# Editing a nanobody against a DUF2442 protein

The target was a DUF2442 domain-containing protein from Acetobacteraceae.

Target sequence: MIEEQRITGAHMAPGYRLHLTFADGAQGVVDLAPLVARGKVYRAIEAAPGAFRLVFDGTAIEWPDGAGDVVDFCADALRMQMVPARAAAE

Starting nanobody, numbered sequentially along its chain: QVKLEESGGGLVQAGGSLRLSCAASGSLSLFKIVGWFRQAPGKEREFVADILIRRNILYYADSVKGRFTIYRDNYKNTVYLQMNSLKPEDTAVYYCNAILRGSPLEYWGQGTQVTVSS

The predicted pose of the binder on its target:
Amino acid sequence: MIEEQRITGAHMAPGYRLHLTFADGAQGVVDLAPLVARGKVYRAIEAAPGAFRLVFDGTAIEWPDGAGDVVDFCADALRMQMVPARAAAE
Amino acid sequence: QVKLEESGGGLVQAGGSLRLSCAASGSLSLFKIVGWFRQAPGKEREFVADILIRRNILYYADSVKGRFTIYRDNYKNTVYLQMNSLKPEDTAVYYCNAILRGSPLEYWGQGTQVTVSS
């Protein structure tokens, strides 16, 4: 049984660095610059990097209008790819 | 595990044609985008063509528009690049590239050499 991971916080830092916080307290950064550099498909991220929405109760993140398709990422895929940050001390 | 296997490269005279194939290890419906890039010796890798899998929307670099056609066969889980009216400047290693739906990770094939003699 794969444990469900939900995004509870997100913000875009300069250079297309997407900072994420998950429901279990994990934090990390995903570098989206390679996708934006690929061309027209991920232009929605380039046009408005911070205009994303958390959807499906934080199991995905979406940007409005891509090149004829929704630009989105699943929370578990982002968790797998992120560079972890130190968790906040408790 | 996504694997991409390119084939169909080779040596061809100017004005000739080749068809490149990119066979995916899984269903094409899992991808958001599949495309082709190329790299000539001493040059940067450059975009050739993309296909957005769900909506079948096609993009081409200006240098190949009208000569190259990208298309797919969902049954074979394969994306093709039909290259017509080939020129010596089309000589390069051609790479298949793909991105899964919902994932930021790019997958690359190993490349296939295309050589166009004058």

All structures here were modeled, so every effect on binding is a prediction rather than a measurement.

## CDR3 and the target surface from Phe73 to Gln81

The first candidate, Pro104Ile in the binder's CDR3 loop, was predicted to be deleterious. The proline had nestled among the target's Val30, Leu35, Phe73, Leu78 and Gln81, a mostly hydrophobic patch. Isoleucine is hydrophobic too, but this candidate could not be placed reliably on the target, leaving no contacts to explain the result. The starting design remained the reference, the best design so far and the basis for further edits.

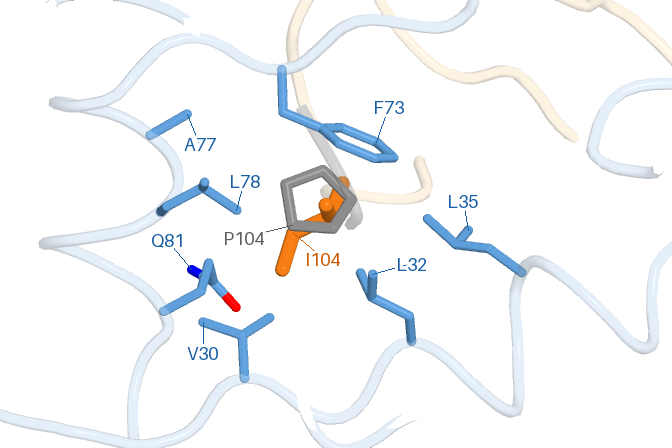
Pro104Ile near target Leu35, Phe73, Leu78 and Gln81, with the old side chain in gray, the new one in orange and target residues in blue. These views use one predicted model apiece and draw its polar contacts as dashes; only those that persist from model to model count as bonds in the text.

Pairing Gly102Pro with Leu105Phe, both in CDR3, was expected to give a much weaker binder. Gly102 had made a backbone-to-backbone hydrogen bond with target Cys74, while Leu105 rested against target Gln81. No dependable complex emerged. Proline restricts the backbone and lacks an amide hydrogen, so it may have disrupted that bond, though the phenylalanine could also have contributed.

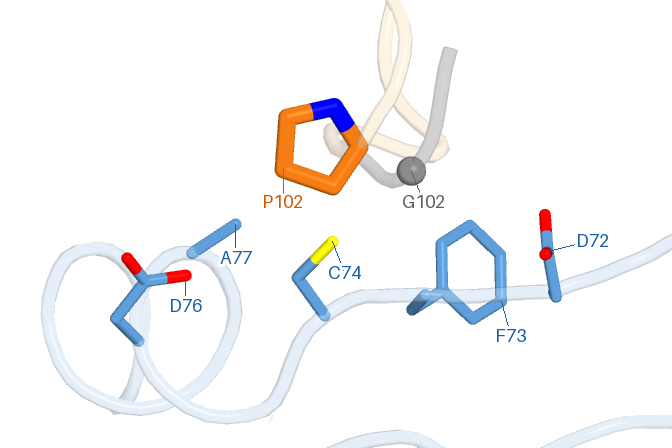
Gly102Pro, overlaid on the reference's pose, beside target Asp72, Phe73 and Cys74.

Leu105Ser alone was predicted to be neutral. The serine replaced leucine's packing against target Gln81 with a hydrogen bond to the same residue, suggesting that this position did not need a hydrophobic side chain. Elsewhere, binder Arg55 gained contact with target Asp69, and binder Tyr59 hydrogen-bonded to the backbone of target Ala67. The edit was not kept.

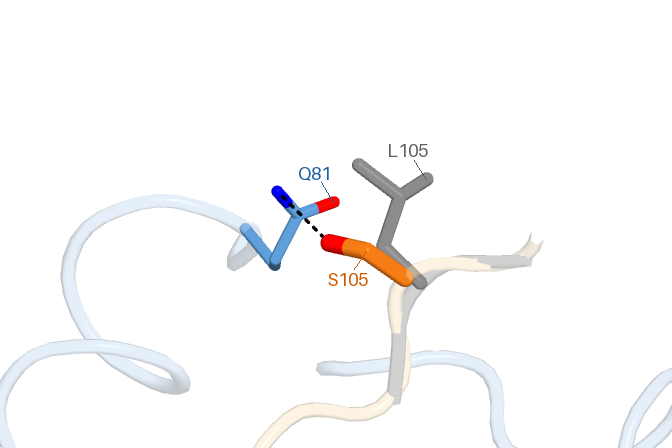
Leu105Ser next to target Gln81.

## The three loops and the target's Gly68 to Cys74 stretch

A candidate combining Lys32Ser in CDR1 with Gly102Met in CDR3 was expected to be a weaker binder. Lys32 had lain against target Tyr42, formed a salt bridge with target Asp69 and hydrogen-bonded to the backbone of target Val70. Serine has neither the reach nor the charge to do all that. This is a plausible cause, but the binding geometry was uncertain and the methionine's share is unknown.

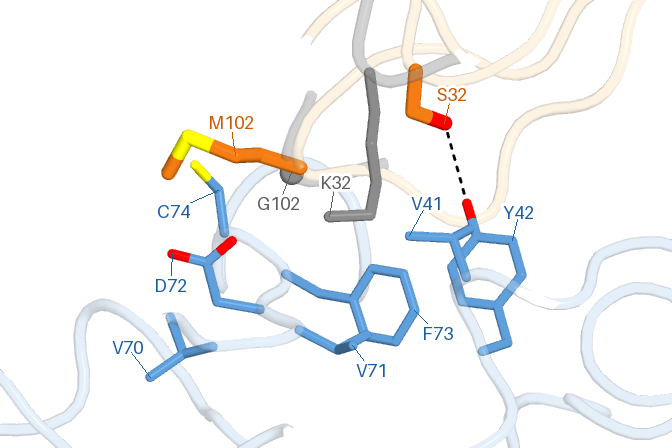
Lys32Ser and Gly102Met with target Tyr42, Val70, Asp72 and Cys74.

Two CDR2 edits, Asp50Asn and Arg55Glu, were together predicted to be deleterious. In the reference, Asp50 formed a salt bridge with target Arg38, and Arg55 hydrogen-bonded to the backbone of target Gly68. The candidate found no convincing position on the target. Either edit could be responsible: one removed the charge facing Arg38, and the other put a negative charge near the target's acidic Asp69.

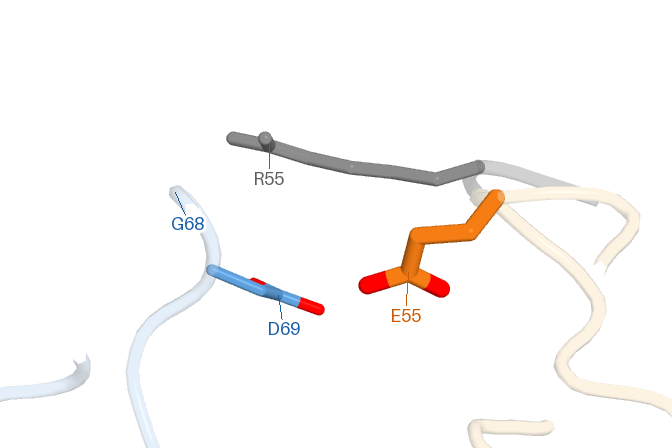
Arg55Glu beside target Gly68 and Asp69.

For Gly102Tyr on its own, the prediction was neutral. The backbone hydrogen bond to target Cys74 survived, and the new ring leaned against target Asp72 and Cys74. Position 102 evidently had room for a large side chain, but the added contact brought no clear advantage, and the reference kept its glycine.

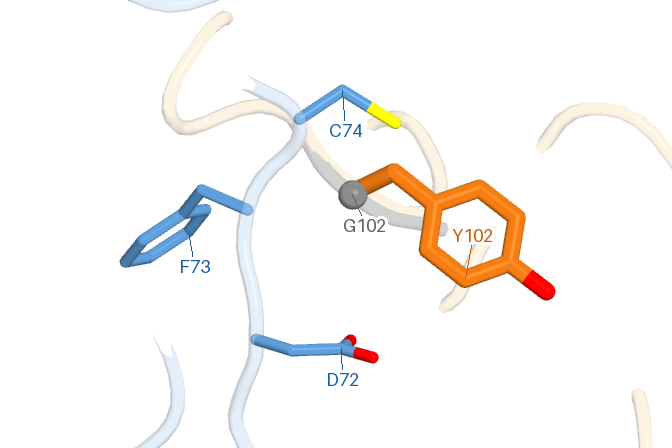
Gly102Tyr alongside target Asp72, Phe73 and Cys74.

## Around the target's Arg38 and Lys40 loop

Ile33Lys, in CDR1, was predicted to be strongly deleterious. The isoleucine had sat against target Arg38 and Val41, and with lysine the complex could no longer be modeled with confidence. A likely reason is that the edit traded a compact hydrophobic contact for a long, positive side chain beside a target loop already carrying the positive Arg38 and Lys40.

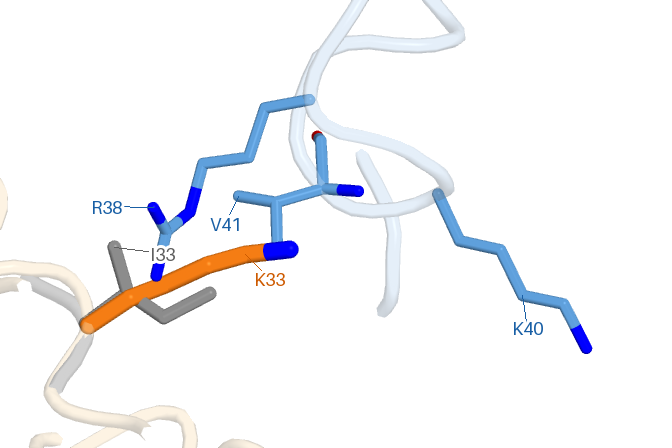
Ile33Lys, overlaid on the reference's pose, near target Arg38, Lys40 and Val41.

The next candidate carried Asp50Trp in CDR2 and Leu105Asn in CDR3, and was expected to be a weaker binder. Its placement on the target was unresolved, but a bulky, uncharged tryptophan cannot reproduce aspartate's salt bridge with target Arg38. Since position 105 had already tolerated a small polar residue opposite target Gln81, suspicion falls more on position 50.

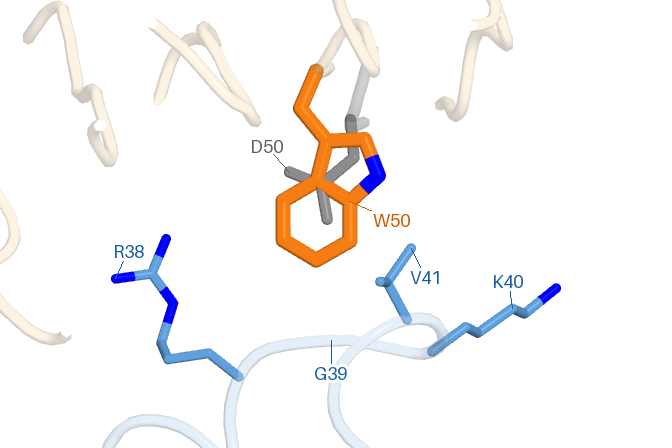
Asp50Trp with target Arg38, Gly39, Lys40 and Val41.

Tyr59Glu in CDR2, together with Glu106Gln in CDR3, was predicted to be beneficial. Where the tyrosine had simply rested against target Lys40, glutamate formed a salt bridge with it. Gln106 settled against target Leu35, which Glu106 had only grazed. Binder Asp50 also gained a salt bridge to Lys40, while binder Ile33 exchanged its contact with target Val41 for one with Lys40.

Both edits make chemical sense, adding a negative charge by a basic loop and removing one by a hydrophobic residue, so neither can take sole credit. This candidate became the reference.

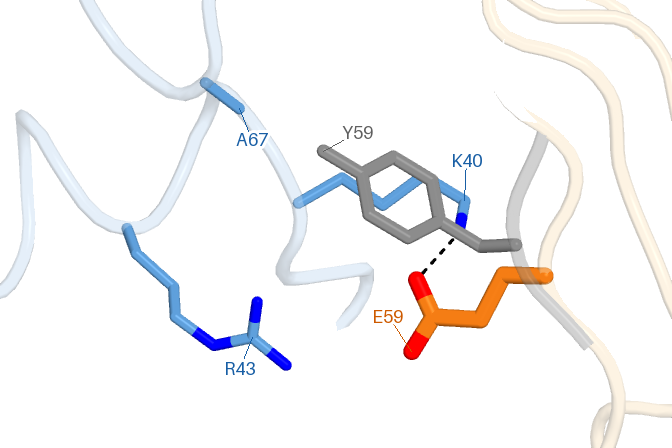
Tyr59Glu near target Lys40, Arg43 and Ala67.

On that background, Asp50Tyr with the CDR3 edit Ser103Asn was expected to make a far weaker binder. Asp50 had been pairing with both Arg38 and Lys40 of the target, whereas Ser103 only skimmed target Leu35, Phe73 and Ala77. The modeling gave no trustworthy arrangement, but losing the acid between two basic side chains seems the likelier cause.

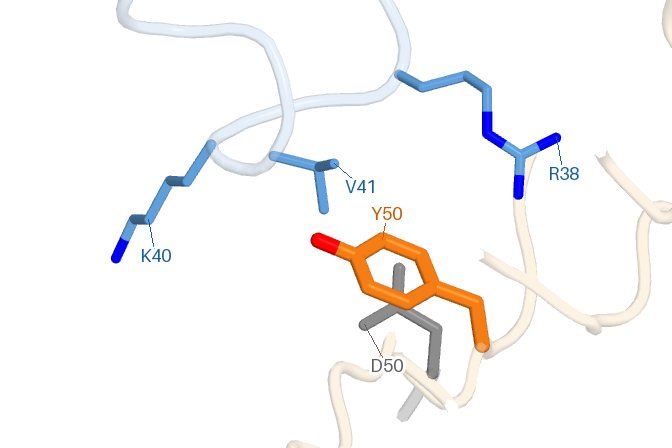
Asp50Tyr beside target Arg38, Lys40 and Val41.

Ile33Val with Ser103Arg was expected to make a stronger binder. Ile33 had been touching target Lys40 and Tyr42, and the smaller valine fitted against Arg38 and Val41 instead. Arg103 made fuller contact with target Ala77 than serine had. Nearby, binder Glu59 gained a hydrogen bond to the backbone of target Lys40, while binder Asp50 lost its bridge to that lysine.

Valine may have let the target loop seat more comfortably, although its effect cannot be separated from the arginine's. Both edits were carried into the new reference.

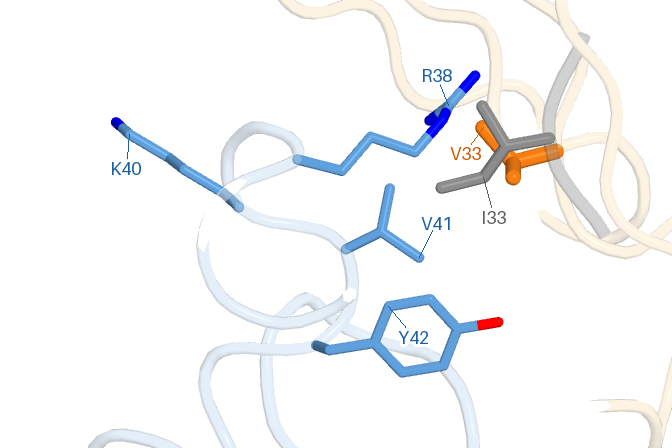
Ile33Val among target Arg38, Lys40, Val41 and Tyr42.

The combination of Val33Met and Gly102Trp was predicted to be strongly deleterious. Methionine touched target Lys40, Val41 and Tyr42 but gave up valine's contact with Arg38. Binder Glu59 lost its backbone hydrogen bond to target Lys40, though it gained a salt bridge there. Trp102 kept the bond to target Cys74 and lay against Asp72, much as the neutral tyrosine had. That resemblance points toward the longer residue at 33, without clearing the bulkier tryptophan.

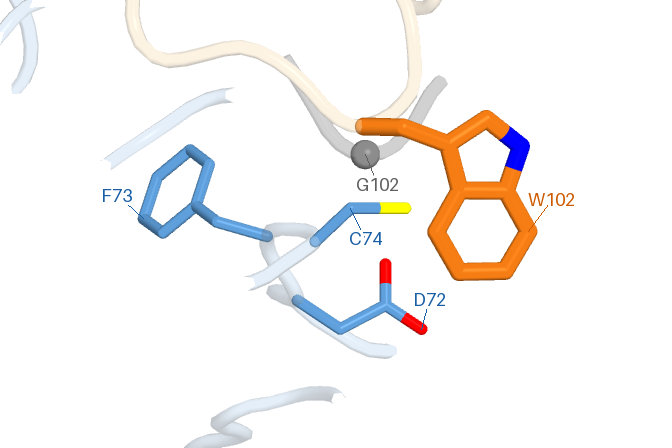
Gly102Trp alongside target Asp72, Phe73 and Cys74.

## Contacts with the target's Val41 and Ala77

With Leu52Asn in CDR2 and Arg103Leu in CDR3, the candidate was expected to be a much weaker binder. Leu52 had made a hydrophobic contact with target Val41, while the polar asparagine found no lasting partner. Leu103 still reached target Ala77, as arginine had. The lost Val41 contact is the more visible explanation, although a hydrophobic residue at 103 may have carried its own cost.

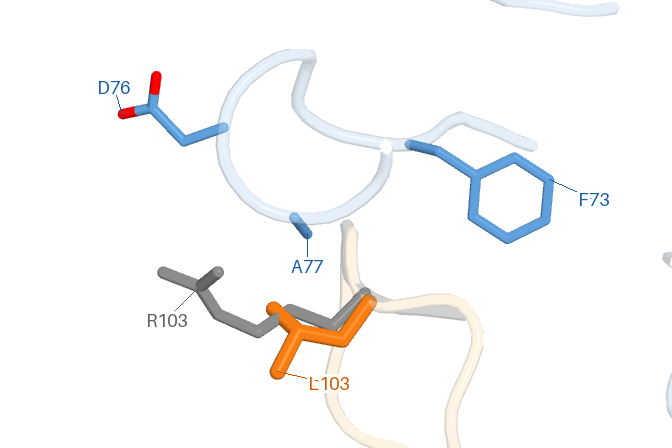
Arg103Leu near target Phe73, Asp76 and Ala77.

Tested by itself, Arg103Asn was predicted to be neutral. Asparagine preserved the contact with target Ala77, so a positive charge at 103 appeared dispensable. This also supports the idea that Asp50Tyr was the costly half of its earlier pairing with Ser103Asn. Arginine stayed in the reference.

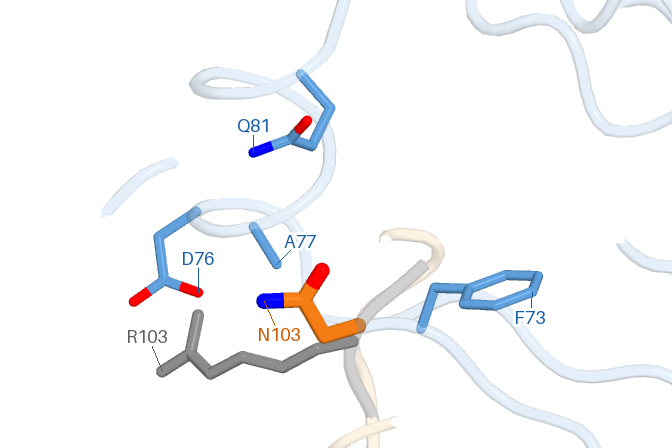
Arg103Asn near target Phe73, Asp76, Ala77 and Gln81.

## Partners for the target's Arg38 and Asp69

Asp50Thr in CDR2 plus Arg101Leu in CDR3 was predicted to be highly deleterious. Threonine offered target Arg38 a hydrogen bond in place of the salt bridge. Arg101 had formed a salt bridge with target Asp69, whereas leucine merely brushed target Val70. Binder Lys32 and Glu59 also lost their hydrogen bonds to the target backbone. Removing charge pairs from separate parts of the interface probably drove the decline, in unknown proportions.

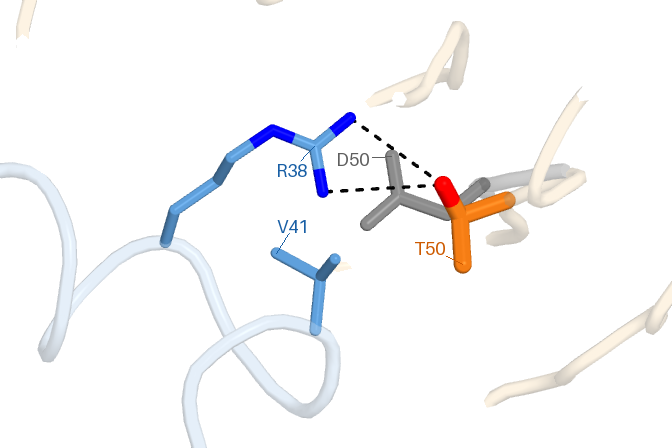
Asp50Thr beside target Arg38 and Val41.

The CDR3 edits Asn97Asp and Ile99Leu yielded what was expected to be a far weaker binder. Locally, both looked attractive: Asp97 turned a hydrogen bond with target Arg38 into a salt bridge, and Leu99 reached Arg38 while retaining contact with target Tyr42. Farther away, binder Glu59 lost its hold on target Gly39 and the Lys40 backbone, and binder Pro104 parted from target Leu78. Those losses may reflect a shifted fit, but the contacts do not fully explain so large a drop.

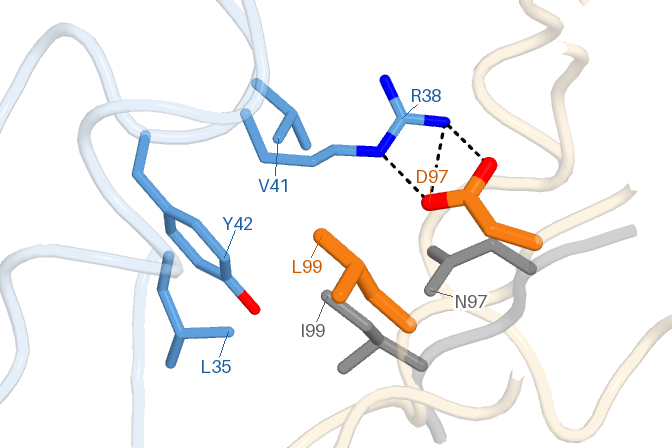
Asn97Asp and Ile99Leu with target Leu35, Arg38, Val41 and Tyr42.

## The hydrophobic patch around the target's Leu78

Pro104Ile was tried again, now on the updated reference, and was predicted to be beneficial. Here the proline touched target Phe73, Ala77, Leu78 and Gln81, no longer reaching Leu35 as it had at the start. Isoleucine exchanged Ala77 for Leu35 and kept the rest, plausibly filling the patch better. Contacts from binder Lys32 to target Tyr42 and from binder Leu105 to target Gln81 were lost.

The same edit had been predicted to be deleterious in the starting design, so the intervening changes, perhaps those at neighboring positions 103 and 106, seem to have altered what fitted here. The candidate became the reference.

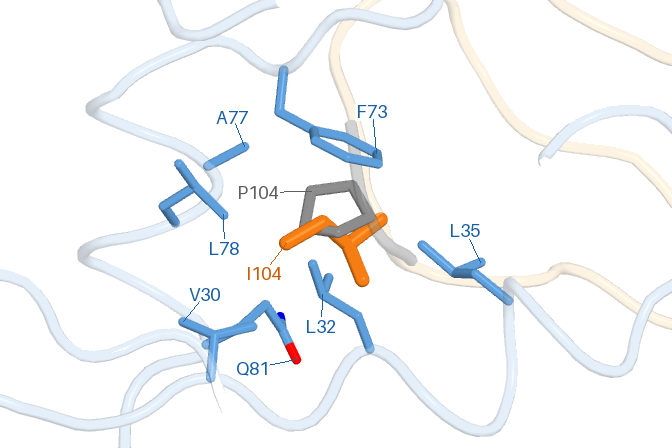
Pro104Ile among target Leu35, Phe73, Ala77, Leu78 and Gln81.

## The interface as a whole

That candidate was the best overall, carrying Ile33Val, Tyr59Glu, Ser103Arg, Pro104Ile and Glu106Gln. It was expected to be a much stronger binder than the starting nanobody, although confidence in its modeled interface was only moderate.

Final sequence: QVKLEESGGGLVQAGGSLRLSCAASGSLSLFKVVGWFRQAPGKEREFVADILIRRNILEYADSVKGRFTIYRDNYKNTVYLQMNSLKPEDTAVYYCNAILRGRILQYWGQGTQVTVSS

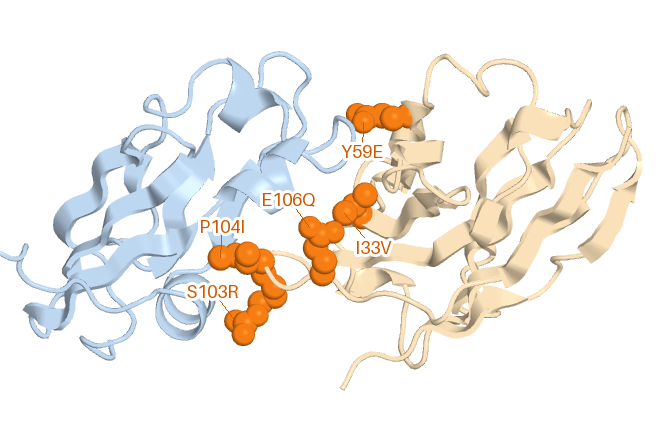
The final complex, with the target in pale blue, the binder in pale orange and side chains that differ from the start as orange spheres.

Opposite the target's basic loop, the predictions favored well-placed acids and compact hydrophobic residues. Binder Asp50 paired with target Arg38, supported by binder Asn97 and framework Phe37, while binder Glu59 ended up against target Lys40 and salt-bridged to Arg43. Binder Val33 and Leu52 covered target Val41, and binder Ile99 met target Tyr42. Near the target's Gly68 and Asp69, the favored designs kept the binder's basic Lys32, Arg55 and Arg101.

In CDR3, they kept the backbone hydrogen bond from position 102 to target Cys74, with glycine or tyrosine serving about equally. They placed an uncharged Gln106 by target Leu35 and a hydrophobic residue at 104, where isoleucine helped only after other edits. Arginine and asparagine were comparable at 103, as were leucine and serine at 105.

The predictions argued most directly against lysine at binder position 33. They also disfavored every candidate that replaced Asp50 or one of those three basic residues, and those carrying Met33, Asn52, Pro102 or the Asp97 and Leu99 pair, though all of that evidence came from paired edits. Overall, they favored a binder that matches the target's charges at specific sites and keeps its hydrophobic contacts snug.